Researcher: An arginine juts from a helix at this site, beside a proline and a leucine. The target is a YceI family protein from Pseudonocardiales, and the design is an 88-residue minibinder.

Target: MTRFTITPGRSELTAVANSSVHPIHGEGKPLSGWVEAVVNDGAVDVSRPASAHLELEVTSLRADNPLVNREIQRRLDPRRYPTVRADIDELSELGNGRYGVRGKLSLHGITQEVSGEAAIAVGPDGVMKVDGELTLDIREYGLEPPKVLGLRVYPEVDVRLKVVATPD

Starting binder: GEEEKARIRELIEYNEILREWVKTAKNFRAQFAQILATIMAVMEEFPDEDIEAHLERLKKEALENPTREVFVKGLDKIIEMLKKKLAQ

How do they meet?

Modeller: The binder's first helix lies against that arginine, R70, and target residues N65, P66, L67, V148 and L149. Its second helix reaches the target's loops at V21, H22, N65, L149 and G150. Every structure and binding outcome here is a computational prediction, not a measurement.

Researcher: The first step is E13->N/I17->L. Binder E13 forms a salt bridge with target R70, and I17 rests against P66, L67 and R70. How would you categorise it?

Modeller: Affinity-reducing, by prediction. The variant cannot be placed reliably. Losing the charge or reshaping the hydrophobic contact could be responsible.

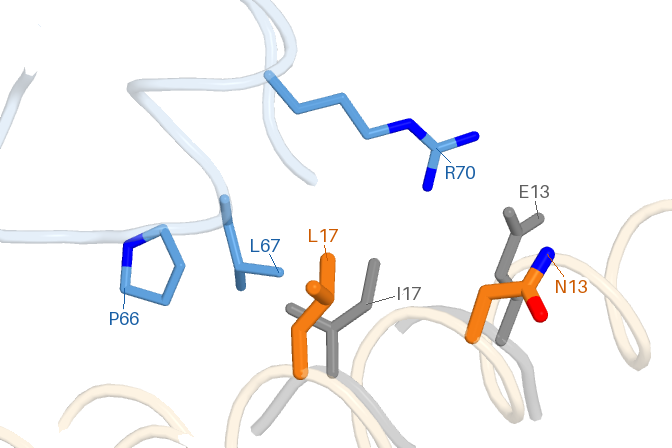
E13->N/I17->L near target P66, L67 and R70, with old side chains gray, new ones orange and target residues blue. The close-ups each come from a single predicted structure, whose polar contacts are dashed; the text follows the consensus of the predictions, so the two can differ.

Researcher: Would E13->I/I17->N, at those same contacts, be a gain or a loss for binding?

Modeller: A large predicted loss, with no dependable pose. Polar asparagine may suit the proline and leucine surface poorly, though the acid facing R70 is gone too.

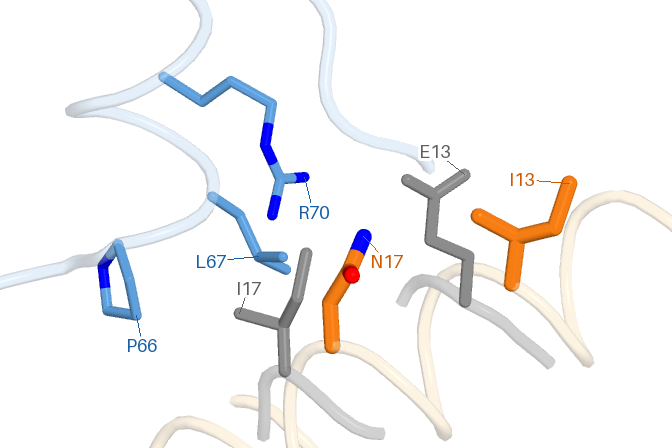
E13->I/I17->N near target P66, L67 and R70.

Researcher: Binder Y14 touches target L67, V148 and L149, while R29 has no lasting contact. Would Y14->D/R29->K lose grip?

Modeller: No, its modelled grip stays about the same, and the starting design is kept. D14 touches L67 and forms a salt bridge with R70, while K29 stays unengaged. The bridge may offset both the lost loop contacts and a new approach of binder E10 to the like-charged target E71.

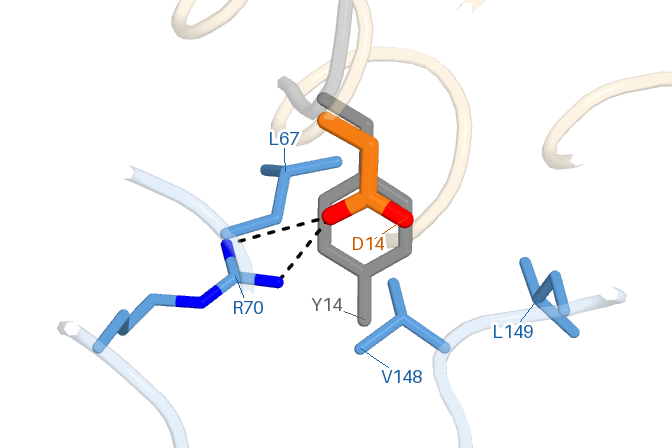
Y14->D near target L67, R70, V148 and L149.

Researcher: How would you class I17->A, trimming the side chain that meets target P66, L67 and R70?

Modeller: As lowering computed affinity. The binding geometry becomes uncertain, and alanine is probably too small to cover that patch.

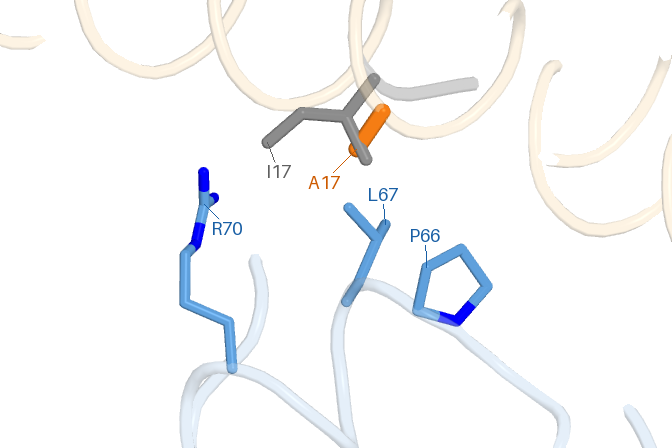
I17->A near target P66, L67 and R70.

Researcher: Binder Q31, in the second helix, only grazes target D64. Is Q31->P a gain or a loss?

Modeller: A predicted loss, and no clear pose emerges. Proline lacks the backbone hydrogen a helix uses, so it may distort this one.

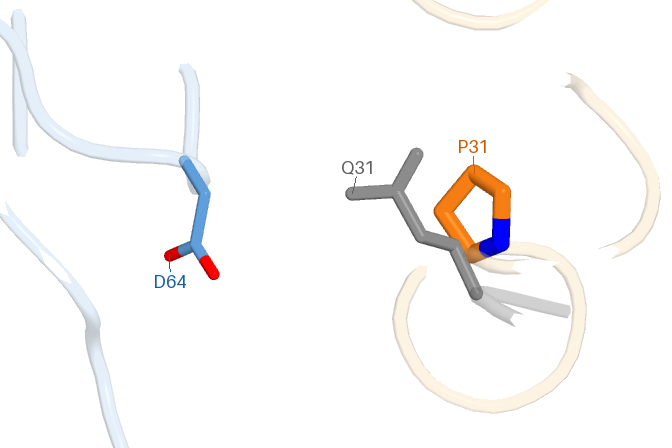
Q31->P near target D64.

Researcher: Binder W21 lies against target N65 and P66, and Y14 against L67, V148 and L149. Would Y14->D/W21->V loosen the hold?

Modeller: Yes, it is expected to loosen greatly, with no trustworthy placement. Since D14 is tolerated in the earlier pair, suspicion falls on losing tryptophan's broad ring, though that replacement is not isolated.

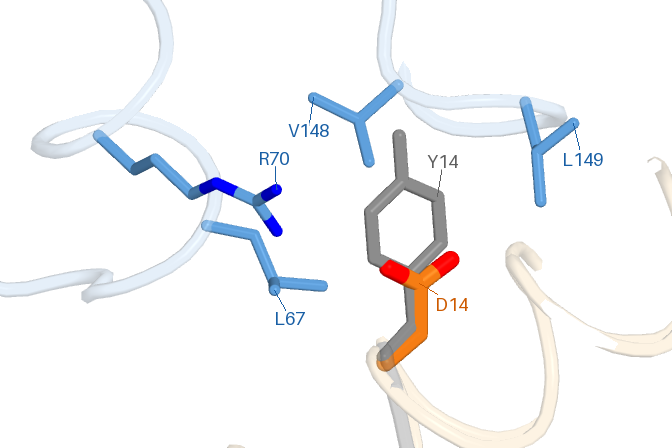
Y14->D near target L67, R70, V148 and L149, with the variant laid onto the earlier design's pose.

Researcher: Binder A41, in the second helix, brushes target V21, L149, G150 and L151. Which category fits A41->D?

Modeller: Predicted to reduce affinity. The pose is unresolved, but a charge would plausibly be costly to bury among those nonpolar residues.

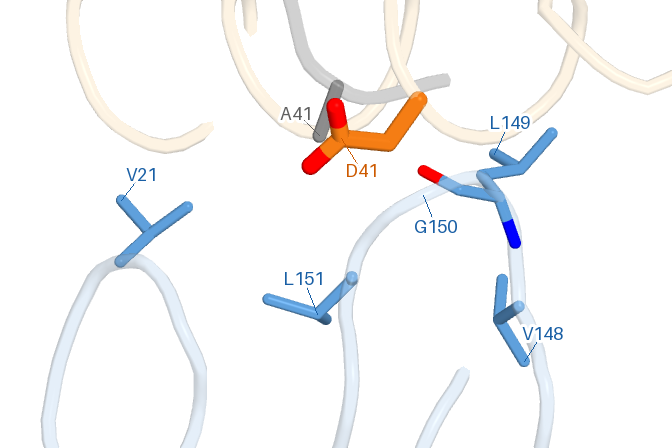
A41->D near target V21, L149, G150 and L151.

Researcher: On the same helix, Q34 leans on target H22. Would Q34->K be a gain or a loss?

Modeller: A large predicted gain, making this the best design so far and the basis for the next step. K34 keeps the H22 contact and adds a salt bridge to target D64, although binder E45 slips off G150. Lysine's long carbon chain probably preserves the packing while delivering a positive charge to the acid.

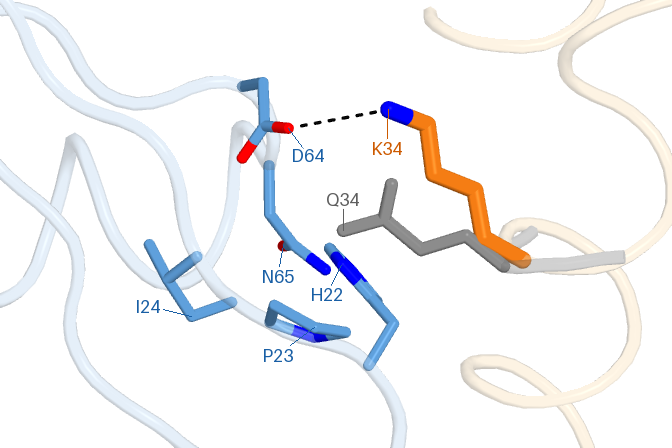
Q34->K near target H22, D64 and N65.

Researcher: Binder A41 now nestles against target G150, with a hydrogen bond between their backbones. Would A41->F lose grip?

Modeller: Yes, its computed grip loosens sharply. F41 touches V21 and G150, but the hydrogen bond disappears. The ring may hold the backbones apart.

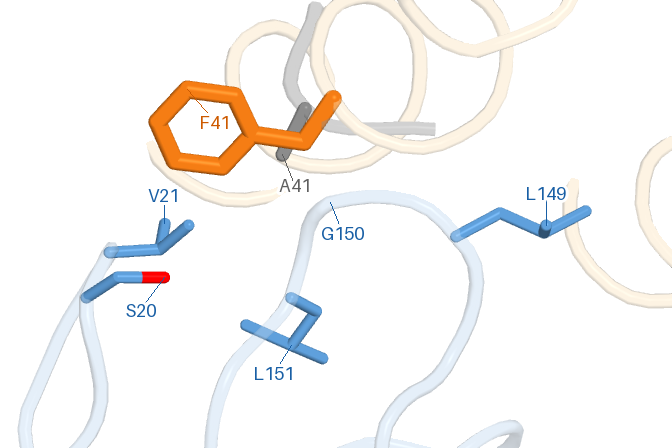
A41->F near target V21, L149, G150 and L151.

Researcher: How would you categorise A41->L, at that same G150 contact?

Modeller: Strongly affinity-reducing in the prediction. L41 meets target G150 and L151, and binder E45 now touches G150 and hydrogen-bonds to its backbone. Yet position 41 again loses its own backbone bond, suggesting that close approach matters more than added bulk.

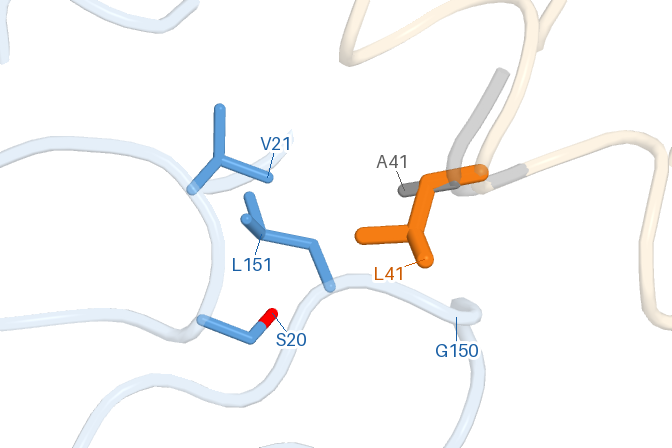
A41->L near target V21, G150 and L151.

Researcher: Binder K34 contacts target H22 and pairs with D64. Does K34->F gain or lose binding?

Modeller: It is predicted to lose heavily. F34 still meets H22, but the salt bridge goes, as does binder T38's hydrogen bond to target N65. An aromatic ring apparently cannot stand in for the charge.

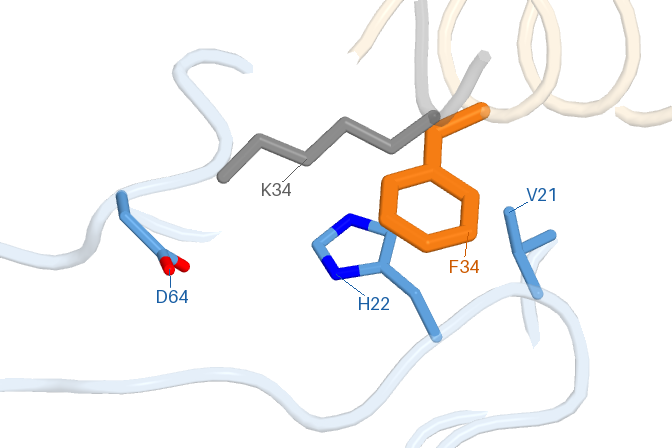
K34->F near target V21, H22 and D64.

Researcher: Would A41->G, removing the methyl group beside target G150, weaken the grip?

Modeller: Yes, the modelled grip loosens. G41 only skims the target's loops and lacks the backbone bond. Binder E13 and Y14 gain packing against R70, while E10 nears the like-charged E71. Alanine may offer a snug fit and helix stability that glycine cannot.

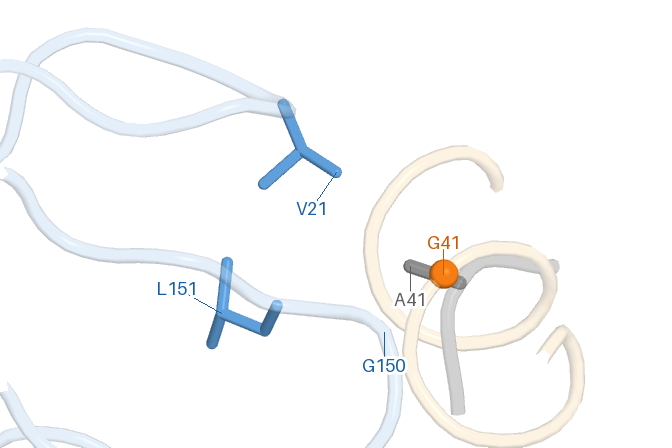
A41->G near target V21, G150 and L151.

Researcher: In the first helix, N15 has no persistent target contact, and L18 touches target L67. Where does N15->L/L18->F fall?

Modeller: It greatly reduces predicted affinity, and no convincing pose remains. Phenylalanine might crowd L67, but this step cannot separate the replacements.

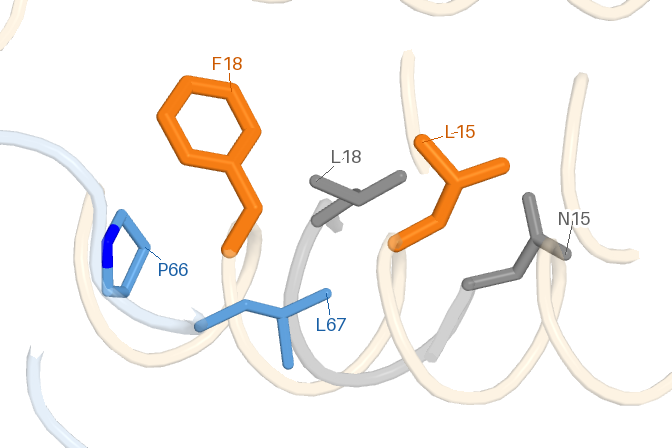
N15->L/L18->F near target P66 and L67.

Researcher: Is K34->T, replacing the lysine that meets target H22 and D64, a gain or a loss?

Modeller: A computed loss. T34 retains H22, but the D64 bridge and binder T38's bond to N65 both vanish. Short, neutral threonine seems a poor partner for the acid.

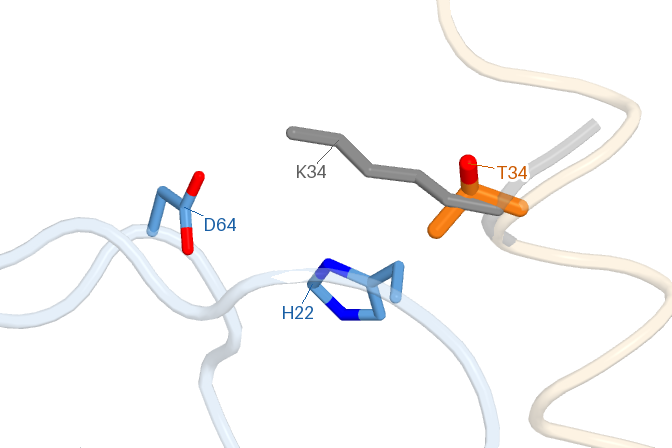
K34->T near target H22 and D64.

Researcher: Binder Y14 spans target L67, V148 and L149, while N15 has no stable partner there. Would Y14->L/N15->L lose grip?

Modeller: No, its grip is expected to tighten, and both replacements join K34 in the best design so far. L14 touches V148 and L149 but leaves L67, and L15 makes no sustained contact. Leucine may fit the nonpolar loop better or steady the helix, but the contacts alone do not explain the gain or say which replacement supplies it.

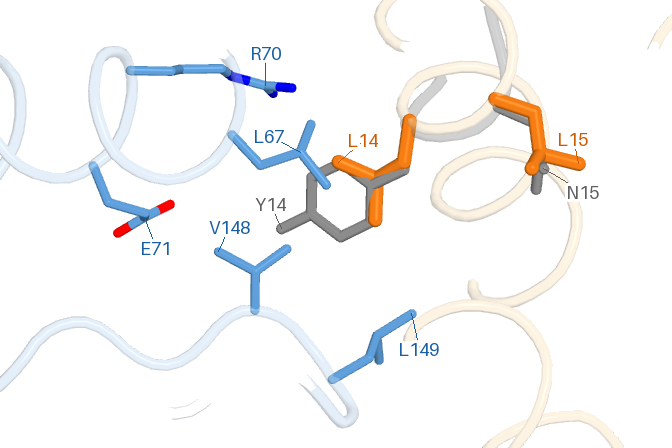
Y14->L/N15->L near target L67, R70, V148 and L149.

Researcher: How would you categorise K34->Q, restoring glutamine where lysine engages target H22 and D64?

Modeller: Affinity-reducing, as modelled. Q34 keeps H22, and only the salt bridge is lost, which supports charge pairing as the reason lysine is preferred.

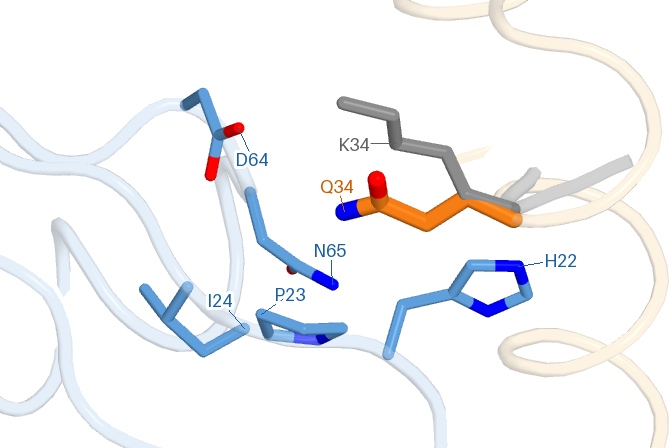
K34->Q near target H22, D64 and N65.

Researcher: Binder L14 sits against target V148 and L149, and H54, in the third helix, has no regular contact. Would L14->D/H54->F be a gain or a loss?

Modeller: A predicted loss, with a shifted pose. D14 touches L67 and L149 and bridges to R70, while F54 stays unengaged. Binder L18 gains contact with target N65 and L149, and Q31 with D64. However, R70 loses its bridge to E13 and its packing with I17, and T38's bond to N65 breaks. D14 may compete for the arginine, though an effect of F54 cannot be excluded.

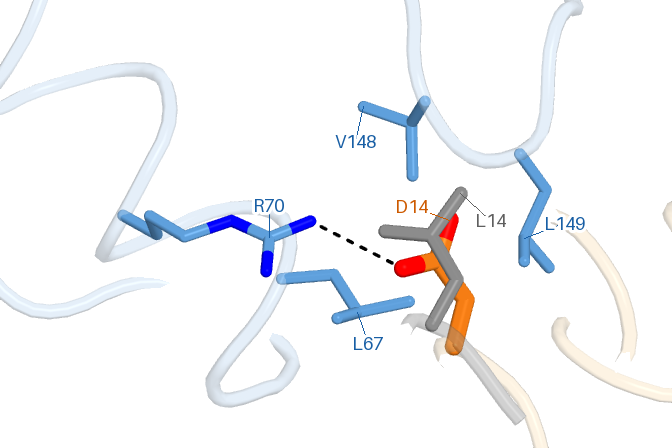
L14->D near target L67, R70, V148 and L149.

Researcher: Which design is best overall?

Modeller: The one carrying Y14->L/N15->L/Q34->K. It is predicted to bind far better than the start, and its interface is modelled with confidence.

Final binder: GEEEKARIRELIELLEILREWVKTAKNFRAQFAKILATIMAVMEEFPDEDIEAHLERLKKEALENPTREVFVKGLDKIIEMLKKKLAQ

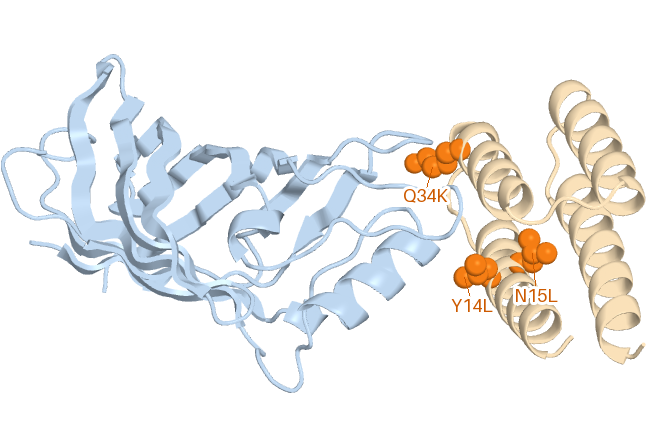
The whole final complex, with the target pale blue, the binder pale orange and the side chains that differ from the start as orange spheres.

Researcher: What does this target want from a binder?

Modeller: On the binder's second helix, the predictions favor lysine at 34, lying along target H22 and pairing with D64, and alanine at 41, small enough to allow a backbone bond to G150. Alongside them, T38 hydrogen-bonds to target N65, and E45 rests on L149.

On the first helix, they favor a hydrophobic face: L14 against target V148 and L149, introduced together with L15, then I17 across P66, L67 and R70, L18 on L67, and W21 over N65 and P66. At its edge, acidic E13 pairs with R70. Most of these preferences come from paired replacements, so they are less certain.

The predictions argue against neutral residues at 34, against bulk, an acid or glycine at 41, against shrinking I17 to alanine, and against proline at 31. They also suggest caution about new contacts that come at the cost of existing salt bridges or hydrogen bonds.